Biochemist: The target is a DHH family phosphoesterase from Vulcanisaeta: MVYQLEKLRELLRNTQRACVITHRHADLDAYACGVATRELINRLGHEAFLVVPEGPSYSVKSFISKLGINYQGLDSCGELSLVFLVDVSTYAQLNEFRNIIGNRPVVVIDHHEVRNIAPTVAFIDPDATSCSEIIAQIFRELGIEPSSEVATLLIGAFSAIVAG

The starting binder is: RYRARSRKNDDGTVDVVLYPGDSDDPDPDDPDAIRVTVPLRKGRRYRFPLPDGRSLVVTLFLLAGHYYLFIKLRRKGKVLAAFLVKVN

The two are predicted to dock like this:
């Protein structure tokens, strides 16, 4: 992880903003990881925007409306954004948003083994049960405590995994 | 199949016990219970090999001012069960 964090810092130094993209119809794990990743990038001193292709799942929409946690449209990302893919391993998971990747550098945070997207930097942990587990470990390695809003989402994601 | 319990010790470690079954009042001396002790340290993942070829992977998180243990019971890379335990 130390090596991947060092490469991440190098990529962030060369970007104006970051675009965090989940899979289409993000479930709670993908959404929580996306929100946490946006916060991490902000805490590292960079602008970040969360894009959820076709919106999160209905159950996630219901949950997040109670918390006031938002996501943004793709036009928030800009032309030269560093791309973060969270809980995404294949282009099919992005649907028509796949074109945003192009030749941009891509950071992946994922626990799936099967993939057709080649990242510039990868936080891939097949031993993780969720992407929320991976991003929570990144916060710990950096010595950053998530905000209460992000912590609530991460706990929710972990609780959903435990329950089912 | 398992119920997780934790107890914080005076020395800054946490005892974790996985009791088999669904009982709310398990036998504290159950010989089939899985028992490990984890230090409370930043960014730590602990792996405990078990005598029966399984392993217990415990990851410590600091979330909303509380320590949480995310616990995975594994065999040959496959996760058999997961638990989330708040440390009081």
């Amino acid at each position: 992880m130390v090596y991947q964090l060092e490469k991440l810092r190098e990529l962030l130094r060369n970007t104006q903003r970051a675009c965090v993209i989940t899979h289409r119809h993000a479930d709670l794990d993908a959404y929580a990881c996306g929100v946490a990743t946006r916060e991490l990038i902000n805490r590292l001193g960079h602008e970040a925007f969360l894009v959820v292709p076709e919106g999160p799942s209905y159950s996630v929409k219901s949950f997040i409306s109670k918390l006031g946690i938002n996501y943004q449209g793709l036009d928030s990302c800009g032309e030269l954004s560093l791309v973060f893919l969270v809980d995404v391993s294949t282009y099919a998971q992005l649907n028509e948003f796949r074109n945003i990747i192009g030749n941009r550098p891509v950071v992946v945070i994922d626990h799936h083994e099967v993939r057709n997207i080649a990242p510039t930097v990868a936080f891939i942990d097949p031993d993780a049960t969720s992407c929320s587990e991976i991003i929570a470990q990144i916060f710990r390695e950096l010595g950053i405590e998530p905000s209460s809003e992000v912590a609530t989402l991460l706990i929710g994601a972990f609780s959903a995994i435990v329950a089912g | 199949r398992y119920r997780a319990r934790s107890r914080k010790n005076d020395d800054g470690t946490v005892d974790v016990v996985l009791y088999p079954g669904d009982s709310d009042d398990p036998d504290p001396d159950d010989p089939d219970a899985i028992r490990v002790t984890v230090p409370l340290r930043k960014g730590r993942r602990y792996r405990f090999p078990l005598p029966d070829g399984r392993s217990l992977v415990v990851t410590l998180f600091l979330l909303a001012g509380h320590y949480y243990l995310f616990i995975k019971l594994r065999r040959k890379g496959k996760v058999l069960a997961a638990f989330l335990v708040k440390v009081n």

Structural biologist: All the structures and binding outcomes here are computed, not measured.

Biochemist: What does L84F do? The binder's strand residue L84 rests against the target's F158.

Structural biologist: It is expected to help, so it enters the parent sequence, the best design so far. F84 reaches the target's I155 and V162 as well as F158. The larger ring probably covers this hydrophobic helical surface more fully.

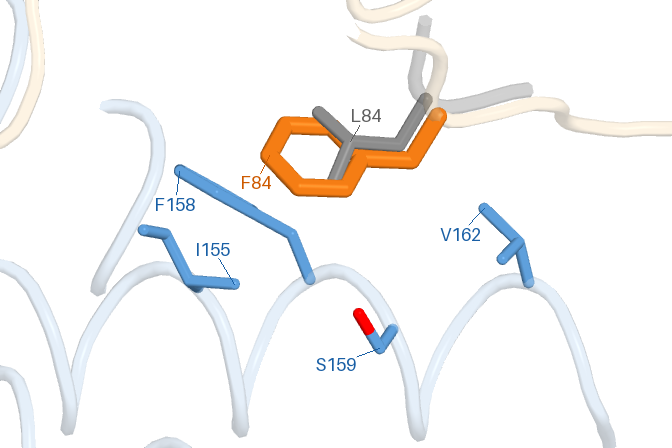
L84F beside the target's I155, F158 and V162, with the old side chain gray, the new one orange and target residues blue. Dashes in these pictures mark polar contacts in a single prediction; the text counts only contacts that most of the models share.

Biochemist: And F70I/F83I? Both are on binder strands: F70 lies against the target's T129, E133, F158 and V162, while F83 only grazes V162.

Structural biologist: The pair is expected to hurt and is dropped. I70 keeps E133 and F158 but loses T129 and V162, and I83 stays marginal. Reduced coverage may contribute, though neither edit is isolated.

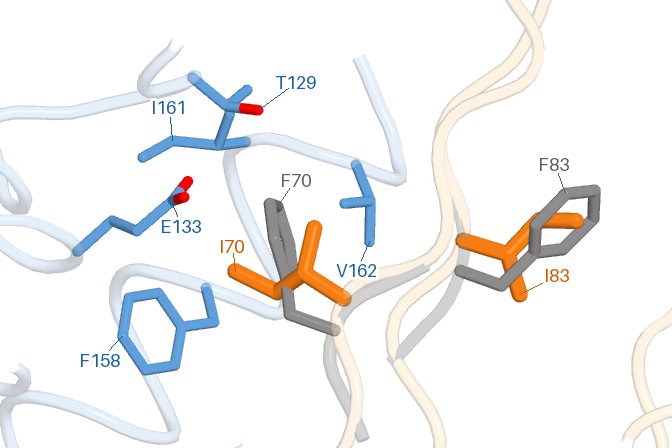
F70I/F83I near the target's T129, E133, F158 and V162.

Biochemist: What about F61T/F70I? The binder's F61, on a neighboring strand, sits against the target's A136, Q137 and F158.

Structural biologist: That is expected to hurt badly, so the parent sequence stands. I70 gives up the same contacts, and T61 leaves F158 and hardly reaches A136 or Q137. Both trials share F70I, so the heavier penalty suggests that a small, polar threonine poorly replaces the ring.

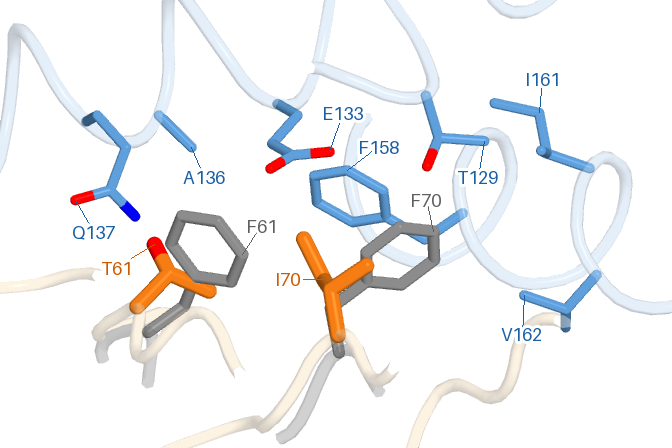
F61T/F70I with the target's E133, A136, Q137 and F158.

Biochemist: In K42A/L60V, the binder's loop residue K42 brushes the target's R140, and strand residue L60 has no lasting contact.

Structural biologist: These are expected to help, and both are kept. A42 forms a backbone hydrogen bond to R140, while V60 stays off the target. Removing a positive charge near arginine may let the loop settle, but the credit cannot be divided.

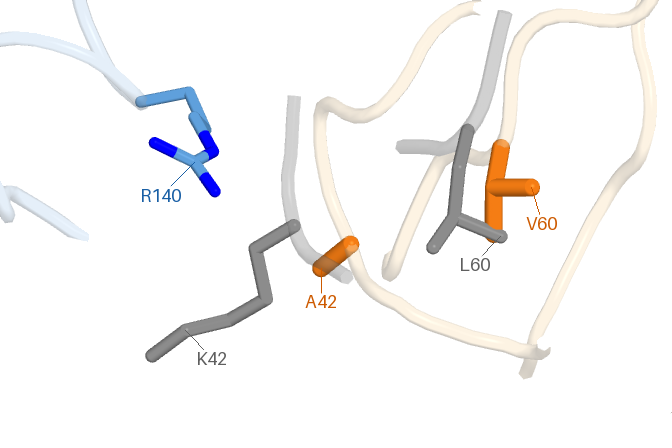
K42A/L60V and the target's R140.

Biochemist: How does R5K/G43K/Y46Q/F70L fare? The binder's R5 and Y46 make no steady contact, G43's backbone bonds to the target's Q137, and F70 now lies on F158 and V162.

Structural biologist: The set is expected to help greatly and is carried forward. L70 packs against E133 and F158, K43 skims R140, E141 and G143, and K5 and Q46 stay clear. The binder's L40 and V60 gain backbone hydrogen bonds to R140. Better seating around that arginine may matter, but no single edit can claim the gain.

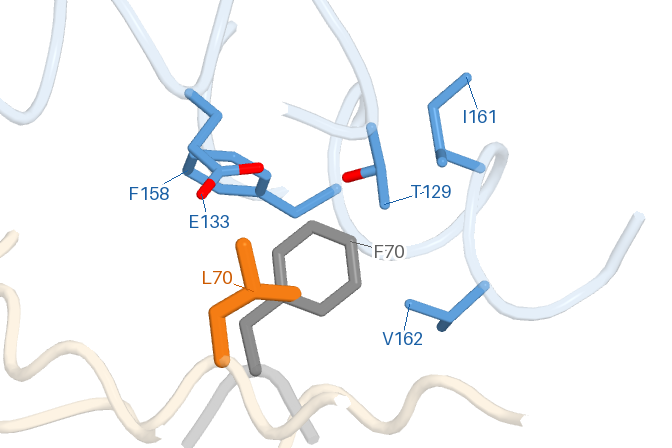
F70L near the target's E133, F158 and V162.

Biochemist: D10P/D15T alters a binder loop and strand, at residues that don't engage the target.

Structural biologist: No real change is expected, and the pair is left out. The replacements also stay away from the target, which probably explains the indifference.

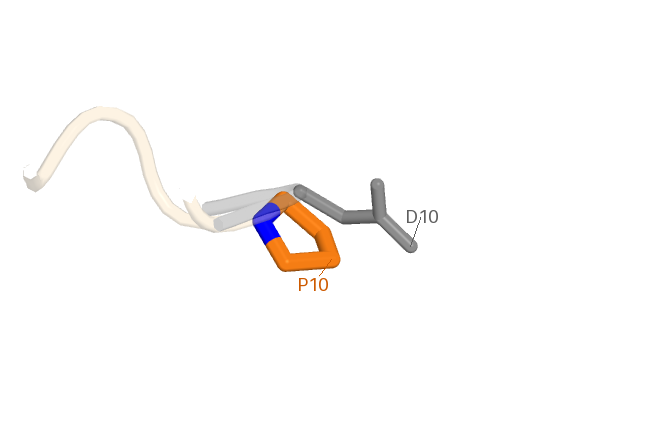
D10P, with no target residue close enough to draw.

Biochemist: Take R47K/G65M/Y68F/F84H. The binder's R47 grazes the target's D127, G65's backbone bonds to E145, Y68 rests on I155, and F84 covers I155, F158 and V162.

Structural biologist: This combination is expected to hurt severely and is discarded. M65 and F68 preserve their contacts, and K47 leaves D127. H84 touches S159 and V162 but abandons I155 and F158, and the binder's L70 also loses F158. Uncovering that hydrophobic patch is a plausible cause.

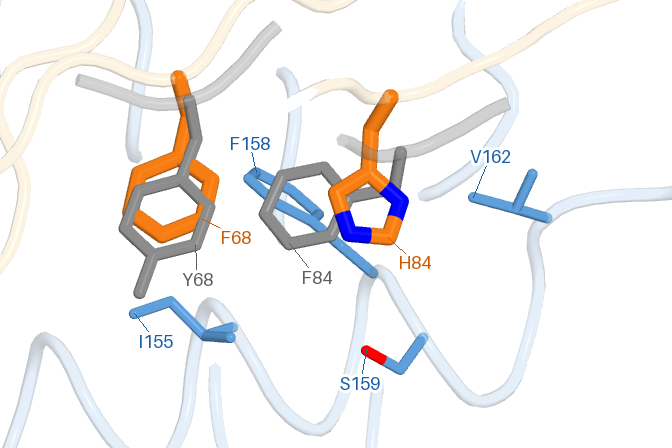
Y68F/F84H by the target's I155, F158, S159 and V162.

Biochemist: What happens with A42E/F84V? The binder's A42 has its backbone bond to the target's R140, and F84 covers that same patch.

Structural biologist: They are expected to hurt a great deal, so neither stays. E42 loses the bond and makes no salt bridge despite its complementary charge. V84 holds F158 and V162 but misses I155, and L70 again slips off F158. Either the loosened loop or the shorter side chain could be responsible.

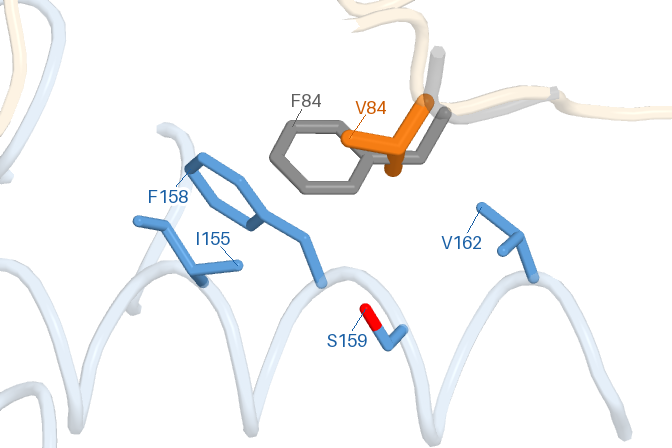
F84V with the target's I155, F158 and V162.

Biochemist: And R74K alone? The binder's strand residue R74 packs against the target's D127, forms a salt bridge with it and hydrogen-bonds to its backbone.

Structural biologist: Binding is expected to stay about level, so R74 remains. K74 retains only the salt bridge, suggesting that positive charge is sufficient here.

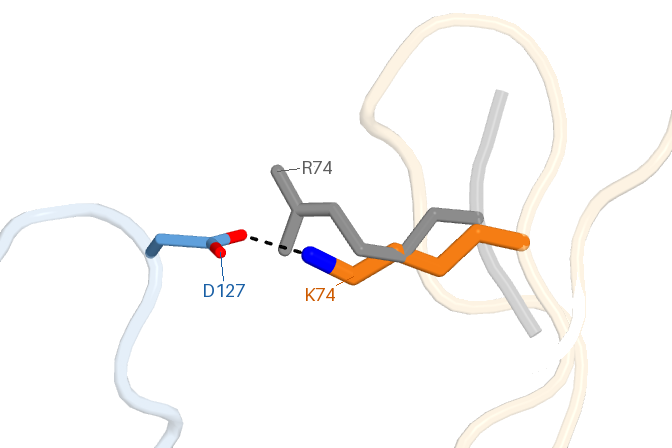
R74K beside the target's D127.

Biochemist: In R44E/A82P, the binder's loop residue R44 leans on the target's E141, and strand residue A82 just reaches V162.

Structural biologist: Little difference is expected, and the parent sequence is unchanged. E44 only brushes Q137 and E141, P82 settles against V162, and the binder's R74 loses its bond to the D127 backbone. These shifts may be minor, or may cancel.

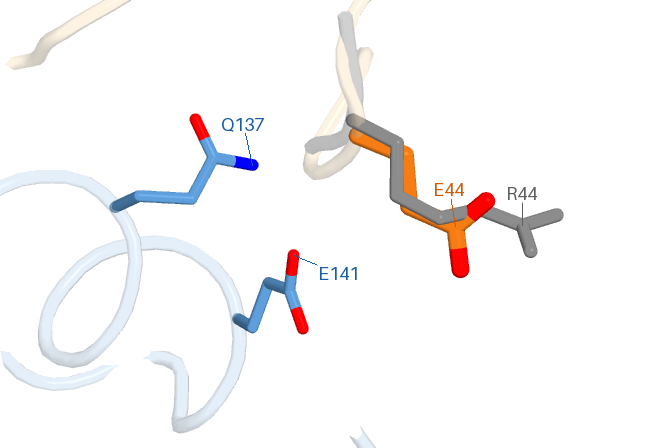
R44E near the target's Q137 and E141.

Biochemist: How about L40I/R45L/A64Y/Y67F? The binder's L40 bonds to the target's R140 through its backbone, and loop residue R45 forms salt bridges with D125 and E133. A64 skims E145 and A151, and Y67 skims R140.

Structural biologist: Together they are expected to hurt and are set aside. Y64 packs along S148, A151, T152 and I155 and adds hydrogen bonds, while F67 remains peripheral. However, L45 loses the salt bridges and I40 its backbone bond, although the binder's R41 gains one to R140. The losses may outweigh the tyrosine's new contacts, or the tyrosine itself may fit poorly.

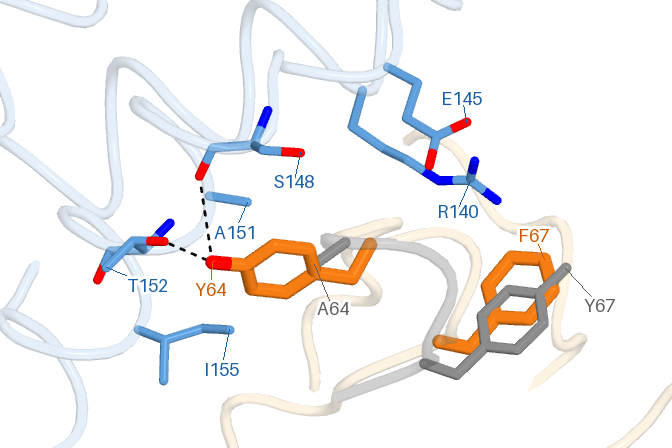
A64Y/Y67F near the target's R140, S148, A151, T152 and I155.

Biochemist: S23L/A82P pairs a binder loop residue lacking target contacts with the alanine at the edge of the target's V162.

Structural biologist: The expected effect is negligible, and neither is adopted. L23 makes no contact. P82 again meets V162 as R74 loses its bond to the D127 backbone, apparently an even exchange.

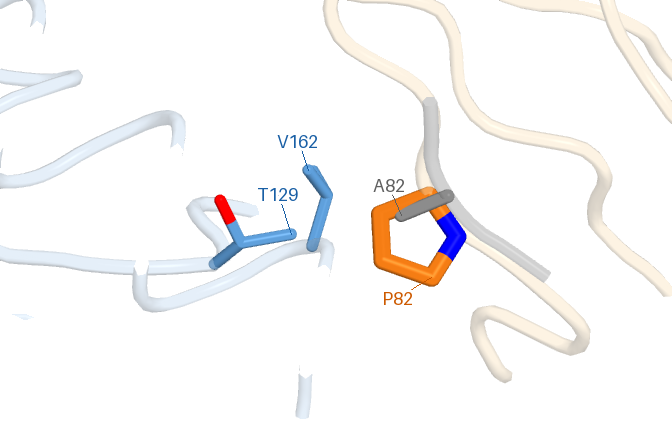
A82P with the target's T129 and V162.

Biochemist: What of K43V/R74K? The binder's K43 lightly touches the target's R140, E141 and G143, and R74 holds D127.

Structural biologist: This is expected to neither help nor hurt, so it isn't retained. V43 packs against R140 and E141 and bonds to Q137 through its backbone, the binder's R44 gains a salt bridge with E141, and K74 keeps its own with D127. Since R74K alone is neutral, the extra loop contacts seem to add little.

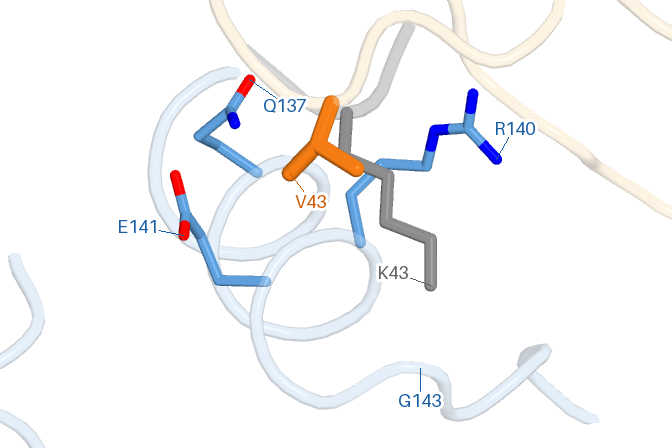
K43V among the target's Q137, R140, E141 and G143.

Biochemist: And T59S/A82P? The binder's strand residue T59 grazes the target's E133, as A82 does V162.

Structural biologist: This pairing is expected to help, and both edits join the parent sequence. S59 lightly touches E133 and Q137, and P82 makes the same exchange as before. A82P gives no gain with its earlier partners, which points to serine or the combination, though the contacts don't show why.

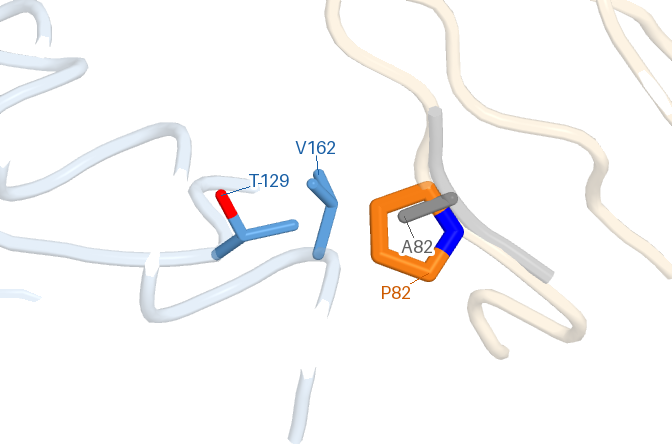
A82P next to the target's T129 and V162.

Biochemist: With F61L/L70R, the binder's F61 starts against the target's A136, Q137 and F158, and L70 against E133 and F158.

Structural biologist: These edits are expected to hurt and are not kept. R70 still touches F158 and adds a salt bridge with E133 and a hydrogen bond to T129. But L61 loses Q137, and the binder's R47, K72 and P82 lose contacts with D127, T129 and V162, respectively. The long, charged arginine may disturb its neighbors, or the missing ring may matter.

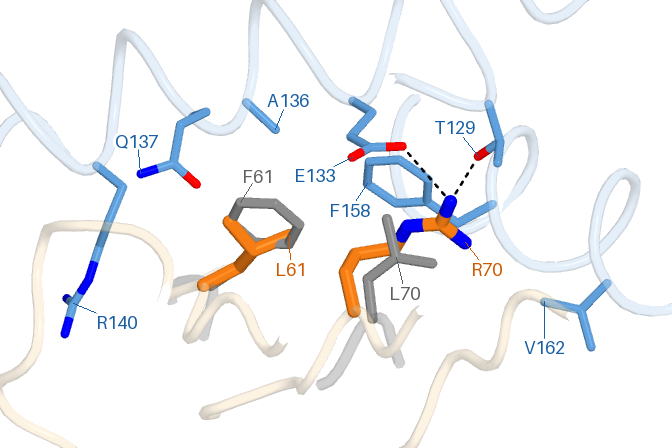
F61L/L70R with the target's T129, E133, A136, Q137 and F158.

Biochemist: R45H/F61Y changes that same binder ring, along with R45, now salt-bridged to the target's D125, D127 and E133.

Structural biologist: Essentially no change is expected, and the parent sequence stays. Y61 preserves the ring's contacts and adds R140, while H45 trades the salt bridges for packing on Q137. Either those bridges are dispensable or tyrosine compensates.

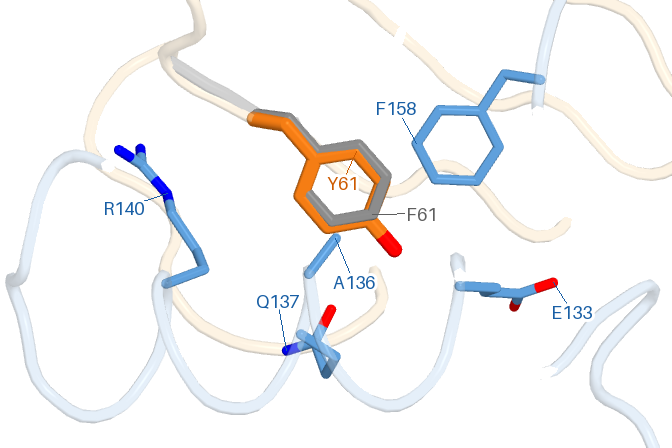
F61Y against the target's A136, Q137, R140 and F158.

Biochemist: What does K72H/F84Q do? The binder's strand residue K72 touches the target's T129, bonds to the D127 backbone and forms a salt bridge with E133. F84 covers I155, F158 and V162.

Structural biologist: It is expected to hurt, so both edits go. H72 packs and hydrogen-bonds with T129 but loses D127 and E133. Q84 keeps F158 and hydrogen-bonds to S159, yet leaves I155 and V162. The new bonds probably cannot repay the lost charge pairing and hydrophobic cover.

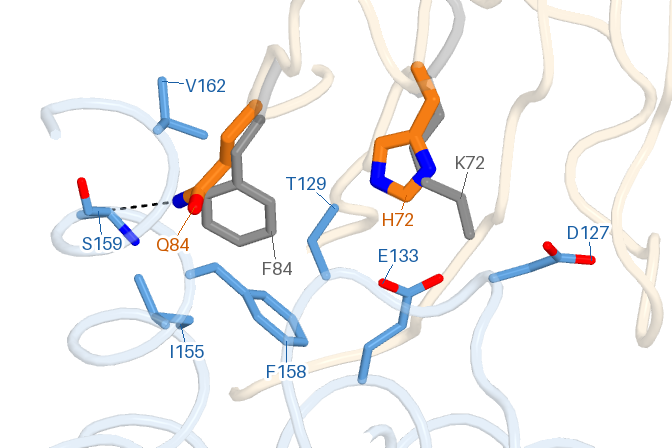
K72H/F84Q near the target's T129, E133, F158 and S159.

Biochemist: And K43I/F84L? Here the binder's K43 has a backbone bond to the target's Q137, and F84 lies on its usual patch.

Structural biologist: The pair is expected to perform much like the parent sequence and is not adopted. I43 keeps the bond and packs against R140 and E141. L84 touches only F158, which the binder's L63 now also reaches. Since L84F alone is favorable earlier, these added contacts may offset the ring's loss.

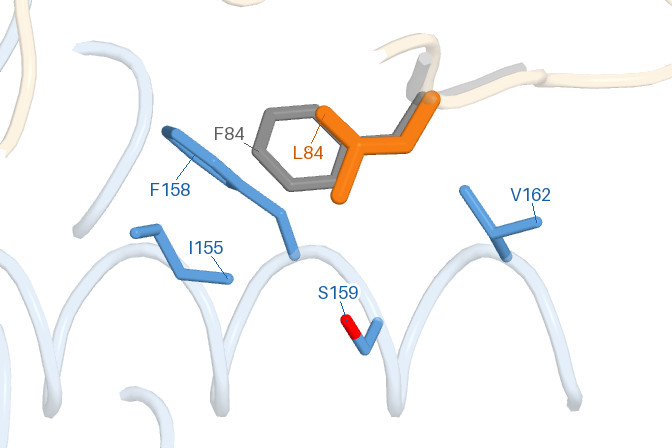
F84L by the target's I155, F158 and V162.

Biochemist: Which design comes out best overall?

Structural biologist: The one carrying R5K/K42A/G43K/Y46Q/T59S/L60V/F70L/A82P/L84F. It has a confidently modelled interface and is predicted to bind far better than the start: RYRAKSRKNDDGTVDVVLYPGDSDDPDPDDPDAIRVTVPLRAKRRQRFPLPDGRSLVVSVFLLAGHYYLLIKLRRKGKVLAPFFVKVN

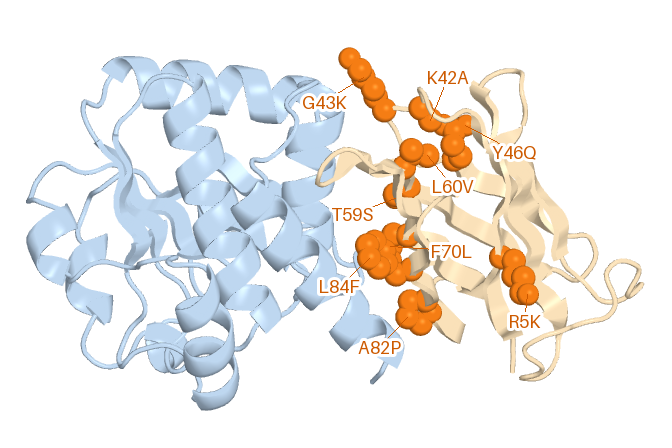
The final complex, with the target pale blue, the binder pale orange and side chains that differ from the start as orange spheres.

Biochemist: So what does this target want from a binder?

Structural biologist: The predictions favor hydrophobic cover over the target's helical residues A136, I155, F158 and V162. On the binder, that means an aromatic ring at 61, leucine at 70 and preferably phenylalanine at 84, with L63, Y68 and P82 alongside.

The target's acidic D125, D127 and E133 are met by the binder's R45, R47, K72 and R74, though lysine serves at 74 and R45 may be replaceable. The target's R140 is held by backbone hydrogen bonds from binder positions 40, 42 and 60, with alanine favored at 42.

The predictions disfavor designs with small or polar residues at 61 or 84, or isoleucine or arginine at 70, although those edits always come with others. They also caution against trading established packing for new hydrogen bonds or salt bridges.